# Fitting a nanobody to the helical face of acylphosphatase

The surface covered by this nanobody spanned two helices of a bacterial acylphosphatase, together with a proline-containing loop and the strand that followed it. Leucine, valine and alanine side chains lay among charged residues there, beside stretches of exposed backbone.

Target sequence: MKQSSRERLVADVHGRVQGVGFRVYVHDVAQALGISGSVKNCRDGSVRVEAEGPRDLLDRLLLALRAGPPAARVERVTEAWSEARGVERFTILPM

Starting nanobody sequence: EVQLVESGGGVVQPGRSLRLSCAASGFTISSDNMHWVRQAPGKGLEWIGNIKPDGSTNYNPSLKSLVTISRDDSTNTLYLQMNSLRAEDTAIYYCARVPNGPRGSPAALFYWGKGTLVTVSS

The two are predicted to dock like this:
């Protein structure tokens, strides 16, 4: 049982980030880290990631978002932090 | 064994410049996305910037005019140049590897250094 509080990250990833395998990339990173949440393409061309877990693992996820898969060009990532809501899985959401 | 060792931290006066190094072993730094991050006391992790395998860089917009990331492939070393240091730049500075793997890059290959402390104090 972890003593540190779990946190929630909402990140919006901007740049050339859709149609480049970004959502699968995020899903694979989240699974490897044990992070729950979701990823979806947004109509404005960005990718929205919502993630919950220990802060140190979410920080690693953020590094992965700023890197992106090989075909991506990540220009900006925004972050918003809050308390975890208790989401248990990581899901790729439809557009 | 993959290792990242940061160095070059210390106490420095405001307005000065400082170059940090990150010596890498167990992998070739030009093969992966390499990042610099920092953590000020009591604060969350702040991303400084990265350098991609093709040599292109991207920076935190709030720091862009103050920092430069470079690497020397012959010594397998990553650098962070910081200029015009201010008290708010006091932090532990880390380099980090995010592997550029073929199948969506497994996060199990994330590596951090132990950090180097920079204290900006008059």
């Amino acid at each position: 049982m972890k003593q540190s509080s779990r946190e929630r990250l909402v990140a919006d990833v901007h740049g050339r980030v859709q149609g480049v395998g970004f959502r699968v990339y995020v899903h694979d990173v989240a699974q490897a880290l044990g992070i729950s949440g979701s990823v979806k393409n947004c109509r404005d061309g960005s990718v929205r990631v919502e993630a919950e877990g220990p802060r140190d693992l979410l920080d690693r996820l953020l590094l992965a978002l700023r890197a992106g898969p090989p075909a991506a060009r990540v220009e900006r990532v925004t972050e918003a932090w809050s308390e975890a809501r208790g989401v248990e899985r990581f899901t790729i959401l439809p557009m | 064994e993959v290792q990242l060792v940061e160095s070059g931290g210390g106490v420095v006066q405001p307005g000065r410049s400082l170059r940090l190094s990150c010596a890498a072993s167990g992998f070739t730094i030009s093969s992966d996305n390499m990042h610099w991050v920092r953590q000020a006391p009591g604060k969350g992790l702040e991303w400084i910037g990265n350098i991609k395998p093709d040599g292109s860089t991207n920076y935190n917009p709030s720091l862009k005019s103050l920092v430069t990331i470079s690497r020397d492939d012959s010594t397998n070393t990553l650098y962070l140049q910081m200029n015009s240091l201010r008290a708010e730049d006091t932090a532990i500075y880390y380099c980090a590897r995010v592997p550029n793997g073929p199948r969506g890059s497994p996060a199990a290959l994330f590596y951090w250094g132990k950090g180097t402390l920079v204290t900006v104090s008059s």

Residues were numbered sequentially along each chain, not by an antibody scheme. Each candidate carried one substitution in the template, meaning the best design so far. All structures and binding effects were computed rather than measured, so they may be mistaken.

## The base of CDR3

A96M, at the start of the nanobody's CDR3 loop, was predicted to destabilize the complex severely. The alanine had only grazed target L63, and with methionine the nanobody could not be placed reliably. The longer side chain may have lacked room, and the template kept its alanine.

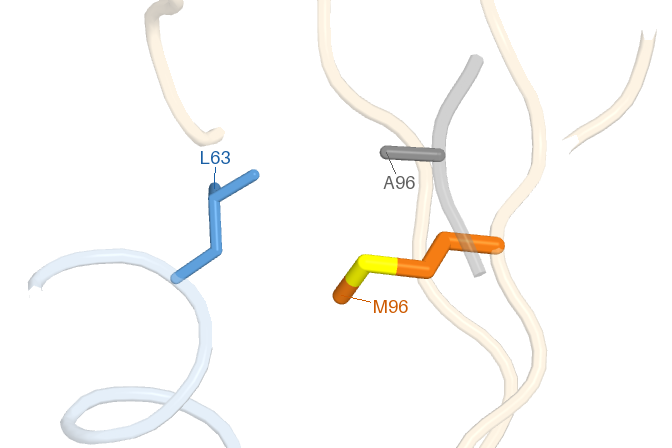
A96M is shown near target L63, with the old side chain in gray, the new one in orange and the target residue in blue. In every panel, a dashed line is a polar contact in that particular model; the text follows the consensus of the predictions, so the two can differ.

## CDR2 and the end of the second helix

N50G, in CDR2, left predicted binding about where it was. The asparagine had made a hydrogen bond to the backbone of target R66, whereas glycine found no lasting partner. Elsewhere, binder F110 gained contact with target L33 and binder H35 lost it with target L63. The template stayed the same.

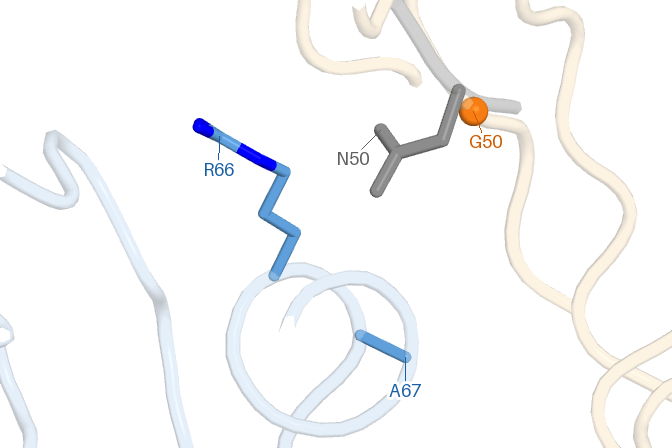
N50G is shown beside target R66 and A67.

N50D was likewise level with the template by the score, and was not adopted. Aspartate merely brushed target R66, and binder K52 lost its hydrogen bond to target A67, while binder V98 and F110 gained packing on target A67 and L63, respectively. Together, the two candidates suggested that the hydrogen bond from position 50 was dispensable.

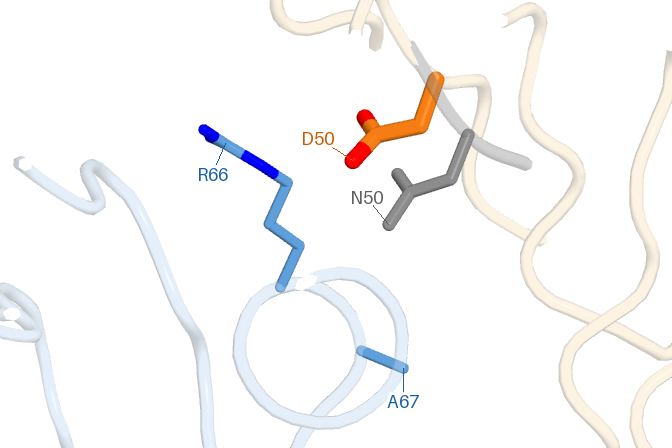
N50D appears with target R66 and A67.

K52M, further along CDR2, was expected to reduce affinity sharply. Lysine had hydrogen-bonded to the backbone of target A67, and the methionine candidate had no dependable binding arrangement. Methionine is similarly long but has no amino group to offer a backbone carbonyl, which may explain the loss.

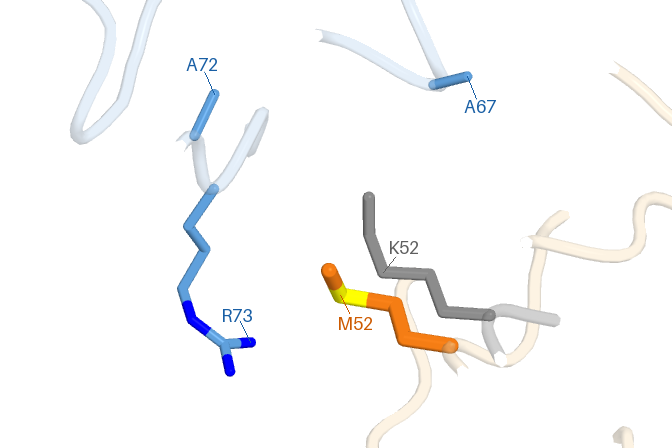
K52M is drawn with target A67, A72 and R73.

## CDR3 across the helices and the proline loop

A107M, in CDR3, made little difference to expected affinity. Alanine had rested against target A32 and L33 on the first helix, while methionine lay against target R60 on the second. One contact apparently replaced the other, and the template retained alanine.

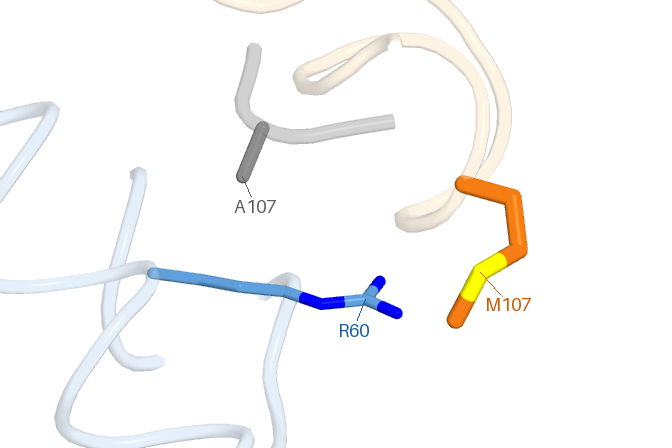
A107M is shown near target R60, with the old binder laid onto the new pose.

G101Y, also in CDR3, was predicted to boost binding. Glycine had made no consistent contact, but tyrosine settled against target P70. Aromatic rings pair well with proline rings, a plausible source of the gain. Binder V98 also picked up target A67, binder P102 reached target V29, and binder F110 took over target L33 from binder A107. This candidate became the template.

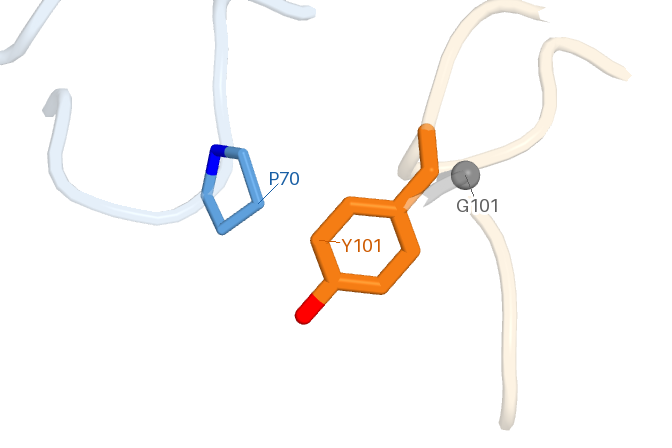
G101Y is shown next to target P70.

F110E, near the end of CDR3, was inferior to the new template by the score. Phenylalanine had covered target L33, R60 and A64, bridging the helices. Glutamate touched target R60 and L63 and formed a salt bridge with the arginine. Binder Y101 gained contacts with target Y25 and D28, while binder P102 left target Y25 and V29. The charge pair apparently could not make up for the ring's broad nonpolar surface.

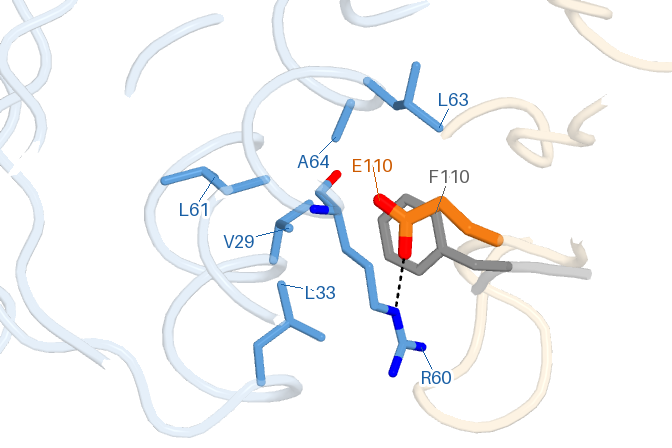
F110E is drawn among target V29, L33, R60, L61, L63 and A64.

The CDR3 substitution N100D was predicted to diminish binding. Asparagine had skimmed target Y25 and P70, and aspartate sat more closely against that proline. Binder Y101 gained a hydrogen bond to target D28, while binder V98 lost target A67. These contacts did not clearly explain the result, though a charge beside a nonpolar ring may have been costly.

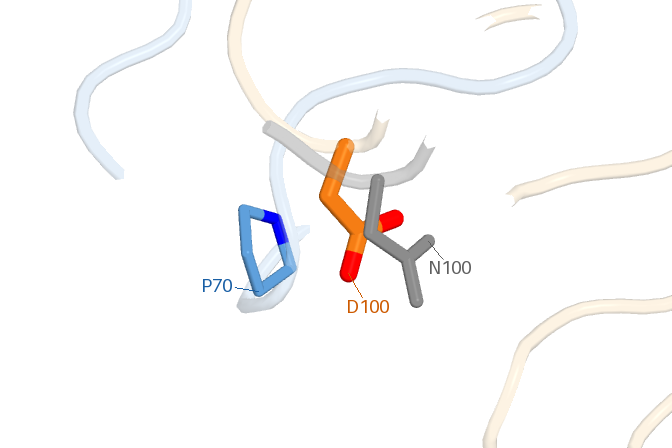
N100D appears beside target P70.

## CDR1 and CDR2 along the target backbone

With K52Q in CDR2, affinity was expected to fall. The hydrogen bond to the backbone of target A67 disappeared, leaving glutamine in faint contact with target R73 and V74. Binder H35 gained target A67, and binder W112 lost target R60. Glutamine can donate hydrogen bonds, so lysine's reach or positive charge probably mattered too.

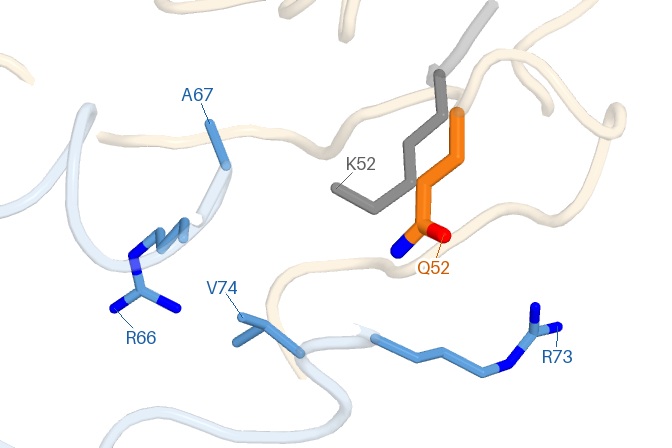
K52Q is shown with target R66, A67, R73 and V74.

In CDR1, N33Y was predicted to destabilize the complex. Both side chains leaned on target A67, so the larger ring won no new partner. Over in CDR3, binder Y101 gained target Y25 and D28 as binder P102 lost target Y25 and V29. That rearrangement may have contributed, but the local contact gave no explanation.

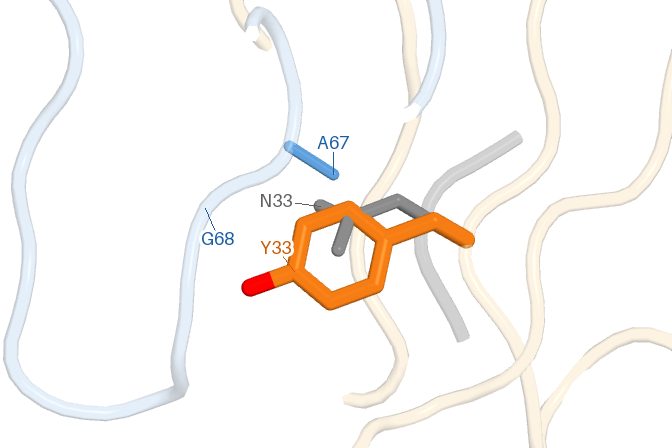
N33Y is drawn near target A67 and G68.

N58D, in CDR2, was expected to reduce affinity. Asparagine had hydrogen-bonded to the backbone of target V74 and E75, whereas aspartate only grazed target R73. The bond from binder N50 to target R66 went as well. A likely reason was that an amide can donate a hydrogen bond to the strand, while a charged carboxylate can only accept one.

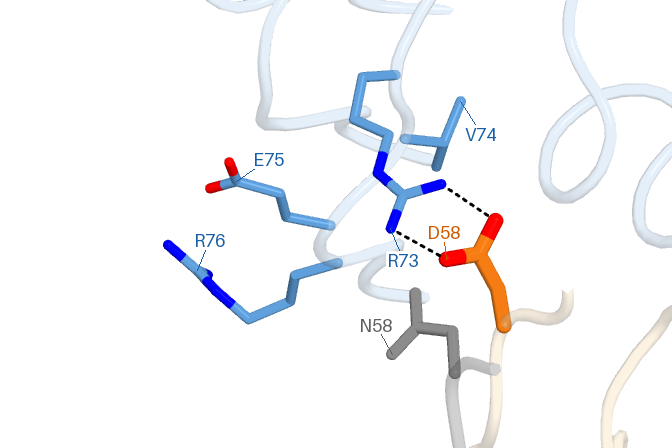
N58D appears alongside target R73, V74, E75 and R76.

## The face of the second helix

V98E, in CDR3, was far inferior by the score. Valine had nestled against target L63 and A67, and glutamate yielded no trustworthy model of the complex. Stripping water from a carboxylate to set it against such nonpolar residues was probably too expensive.

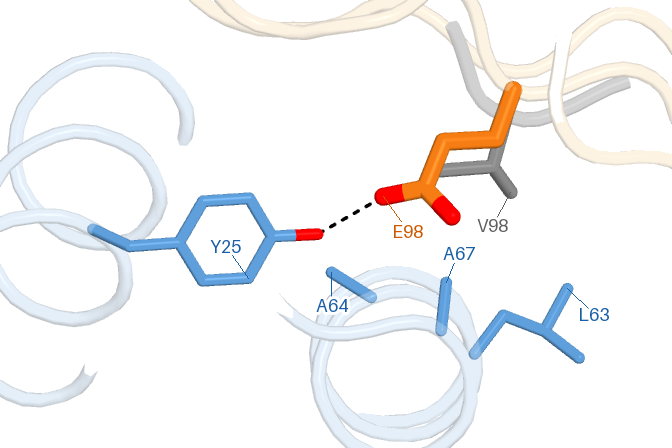
V98E is shown with target Y25, L63, A64 and A67.

At the same position, V98T was predicted to stabilize the complex greatly. Threonine kept the contact with target L63 and exchanged target A67 for A64, while binder K52 gained a hydrogen bond to the backbone of target P69. Threonine has valine's branched shape, with a hydroxyl replacing one methyl group. It may have allowed a snugger seating, although the modest contact changes did not fully explain so large a gain. The template now carried both G101Y and V98T.

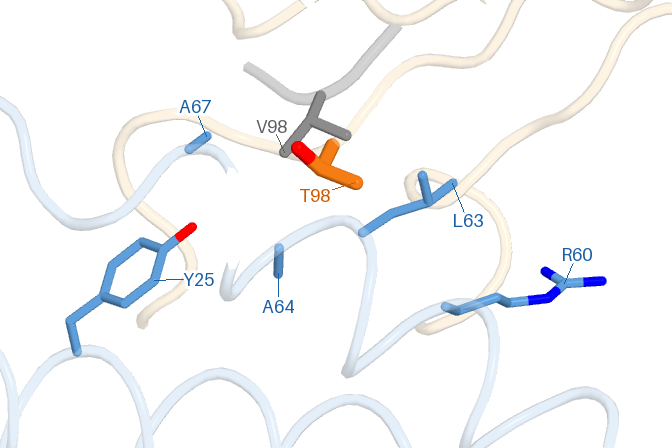
V98T is drawn among target Y25, R60, L63, A64 and A67.

H35L, in CDR1, was predicted to diminish binding steeply. Histidine had touched target L63, and leucine reached both that residue and target A67. Binder N33, V37 and P106 also gained contacts, with target A67, L63 and A32 respectively. However, binder L45 lost target D59, binder N50 lost its bond to target R66, and binder T98 came away from target L63. Leucine may have improved local packing at the expense of the overall fit.

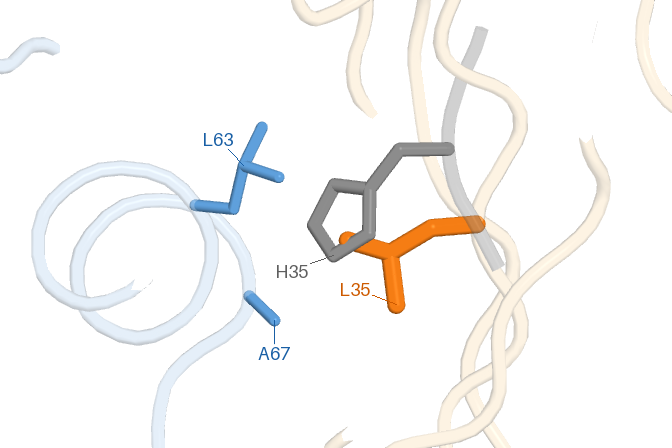
H35L appears next to target L63 and A67.

## Between the helices and beside the loop

The CDR3 candidate F110T was inferior by the score. In this template, phenylalanine had lain against target V29, A32, L33 and R60, with a backbone hydrogen bond to that arginine. Threonine scarcely reached target R60 and L63, and the nanobody shifted. Binder T98 traded target L63 for A67, and binder Y101 gained target Y25 and D28, while binder K52 lost target P69 and binder P102 lost target Y25. As with glutamate, a smaller polar side chain seemed unable to span the helices.

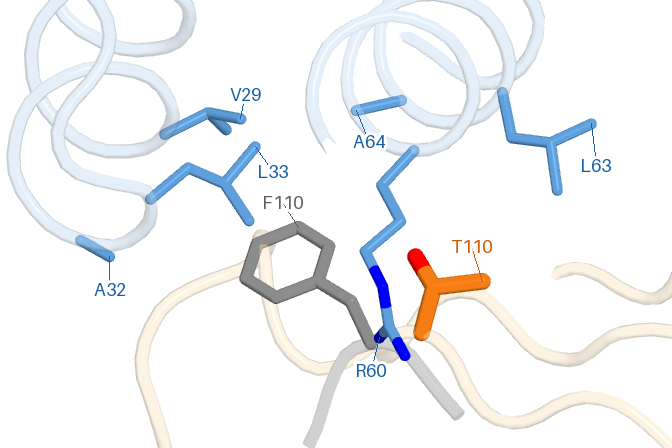
F110T is shown among target V29, A32, L33, R60, L63 and A64.

K52N, in CDR2, was expected to reduce affinity markedly. Lysine had by now been hydrogen-bonding to the backbone of target A67, P69 and A72, but asparagine held no persistent contact. Binder T98 also slipped from target L63 toward A67. Methionine, glutamine and asparagine thus all pointed to a need for a long, positively charged donor here.

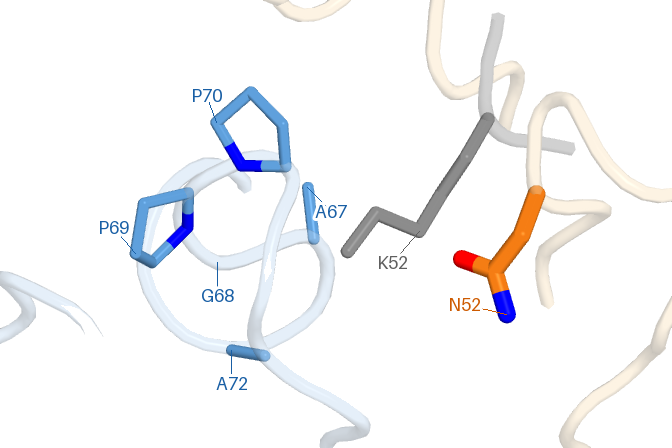
K52N is drawn with target A67, G68, P69, P70 and A72.

Back in CDR3, T98D was predicted to destabilize the complex heavily. Threonine had fitted against target L63 and A64, while aspartate left the nanobody's placement uncertain. Because aspartate is close to threonine in size, and glutamate had also fared badly, negative charge was the likelier cause than bulk.

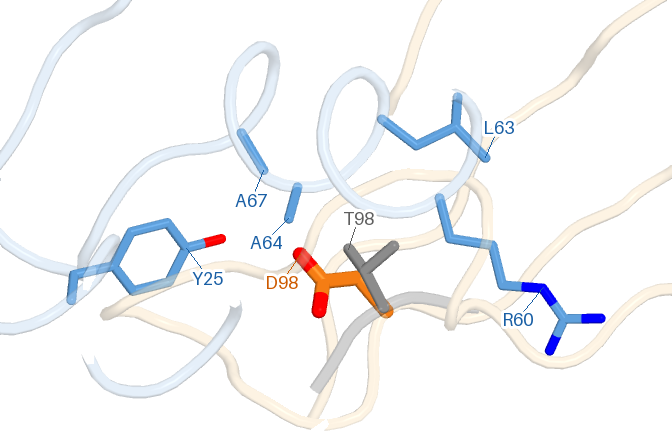
T98D is shown with target Y25, R60, L63, A64 and A67, with the variant laid onto the earlier design's pose.

## The whole interface

The best design combined G101Y and V98T, and was far superior to the starting nanobody by the score, with a confidently modelled interface.

Final nanobody sequence: EVQLVESGGGVVQPGRSLRLSCAASGFTISSDNMHWVRQAPGKGLEWIGNIKPDGSTNYNPSLKSLVTISRDDSTNTLYLQMNSLRAEDTAIYYCARTPNYPRGSPAALFYWGKGTLVTVSS

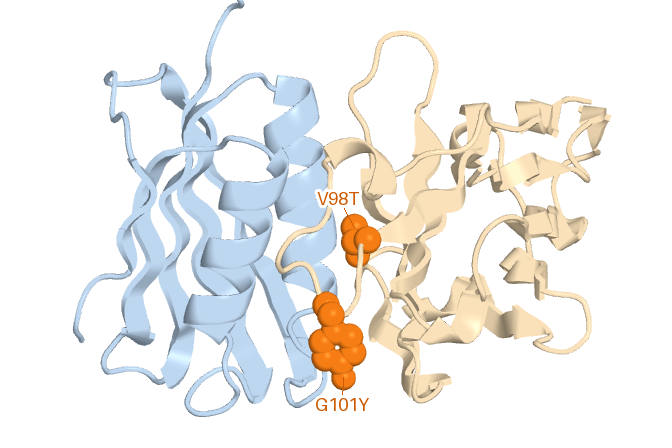
The final complex is shown with the target in pale blue, the binder in pale orange and the side chains changed by V98T and G101Y as orange spheres.

The predictions favored a binder that covered the target's nonpolar helical face and hydrogen-bonded to the neighbouring backbone. In CDR3, that meant a small, uncharged threonine at 98 against target L63 and A64, an aromatic ring at 101 against target P70, and phenylalanine at 110 across both helices. Binder P102 and R103 also met the first helix, the latter through a salt bridge with target D28, though neither was varied. In CDR2, the preference was for hydrogen bond donors: lysine at 52 for the helix end and loop, and asparagine at 58 for the strand.

Binder positions 50 and 107 tolerated the substitutions tried. The predictions disfavored acidic side chains at binder positions 58, 98, 100 and 110, extra bulk at 33 and 96, leucine in place of H35, and every tested replacement of K52 or F110.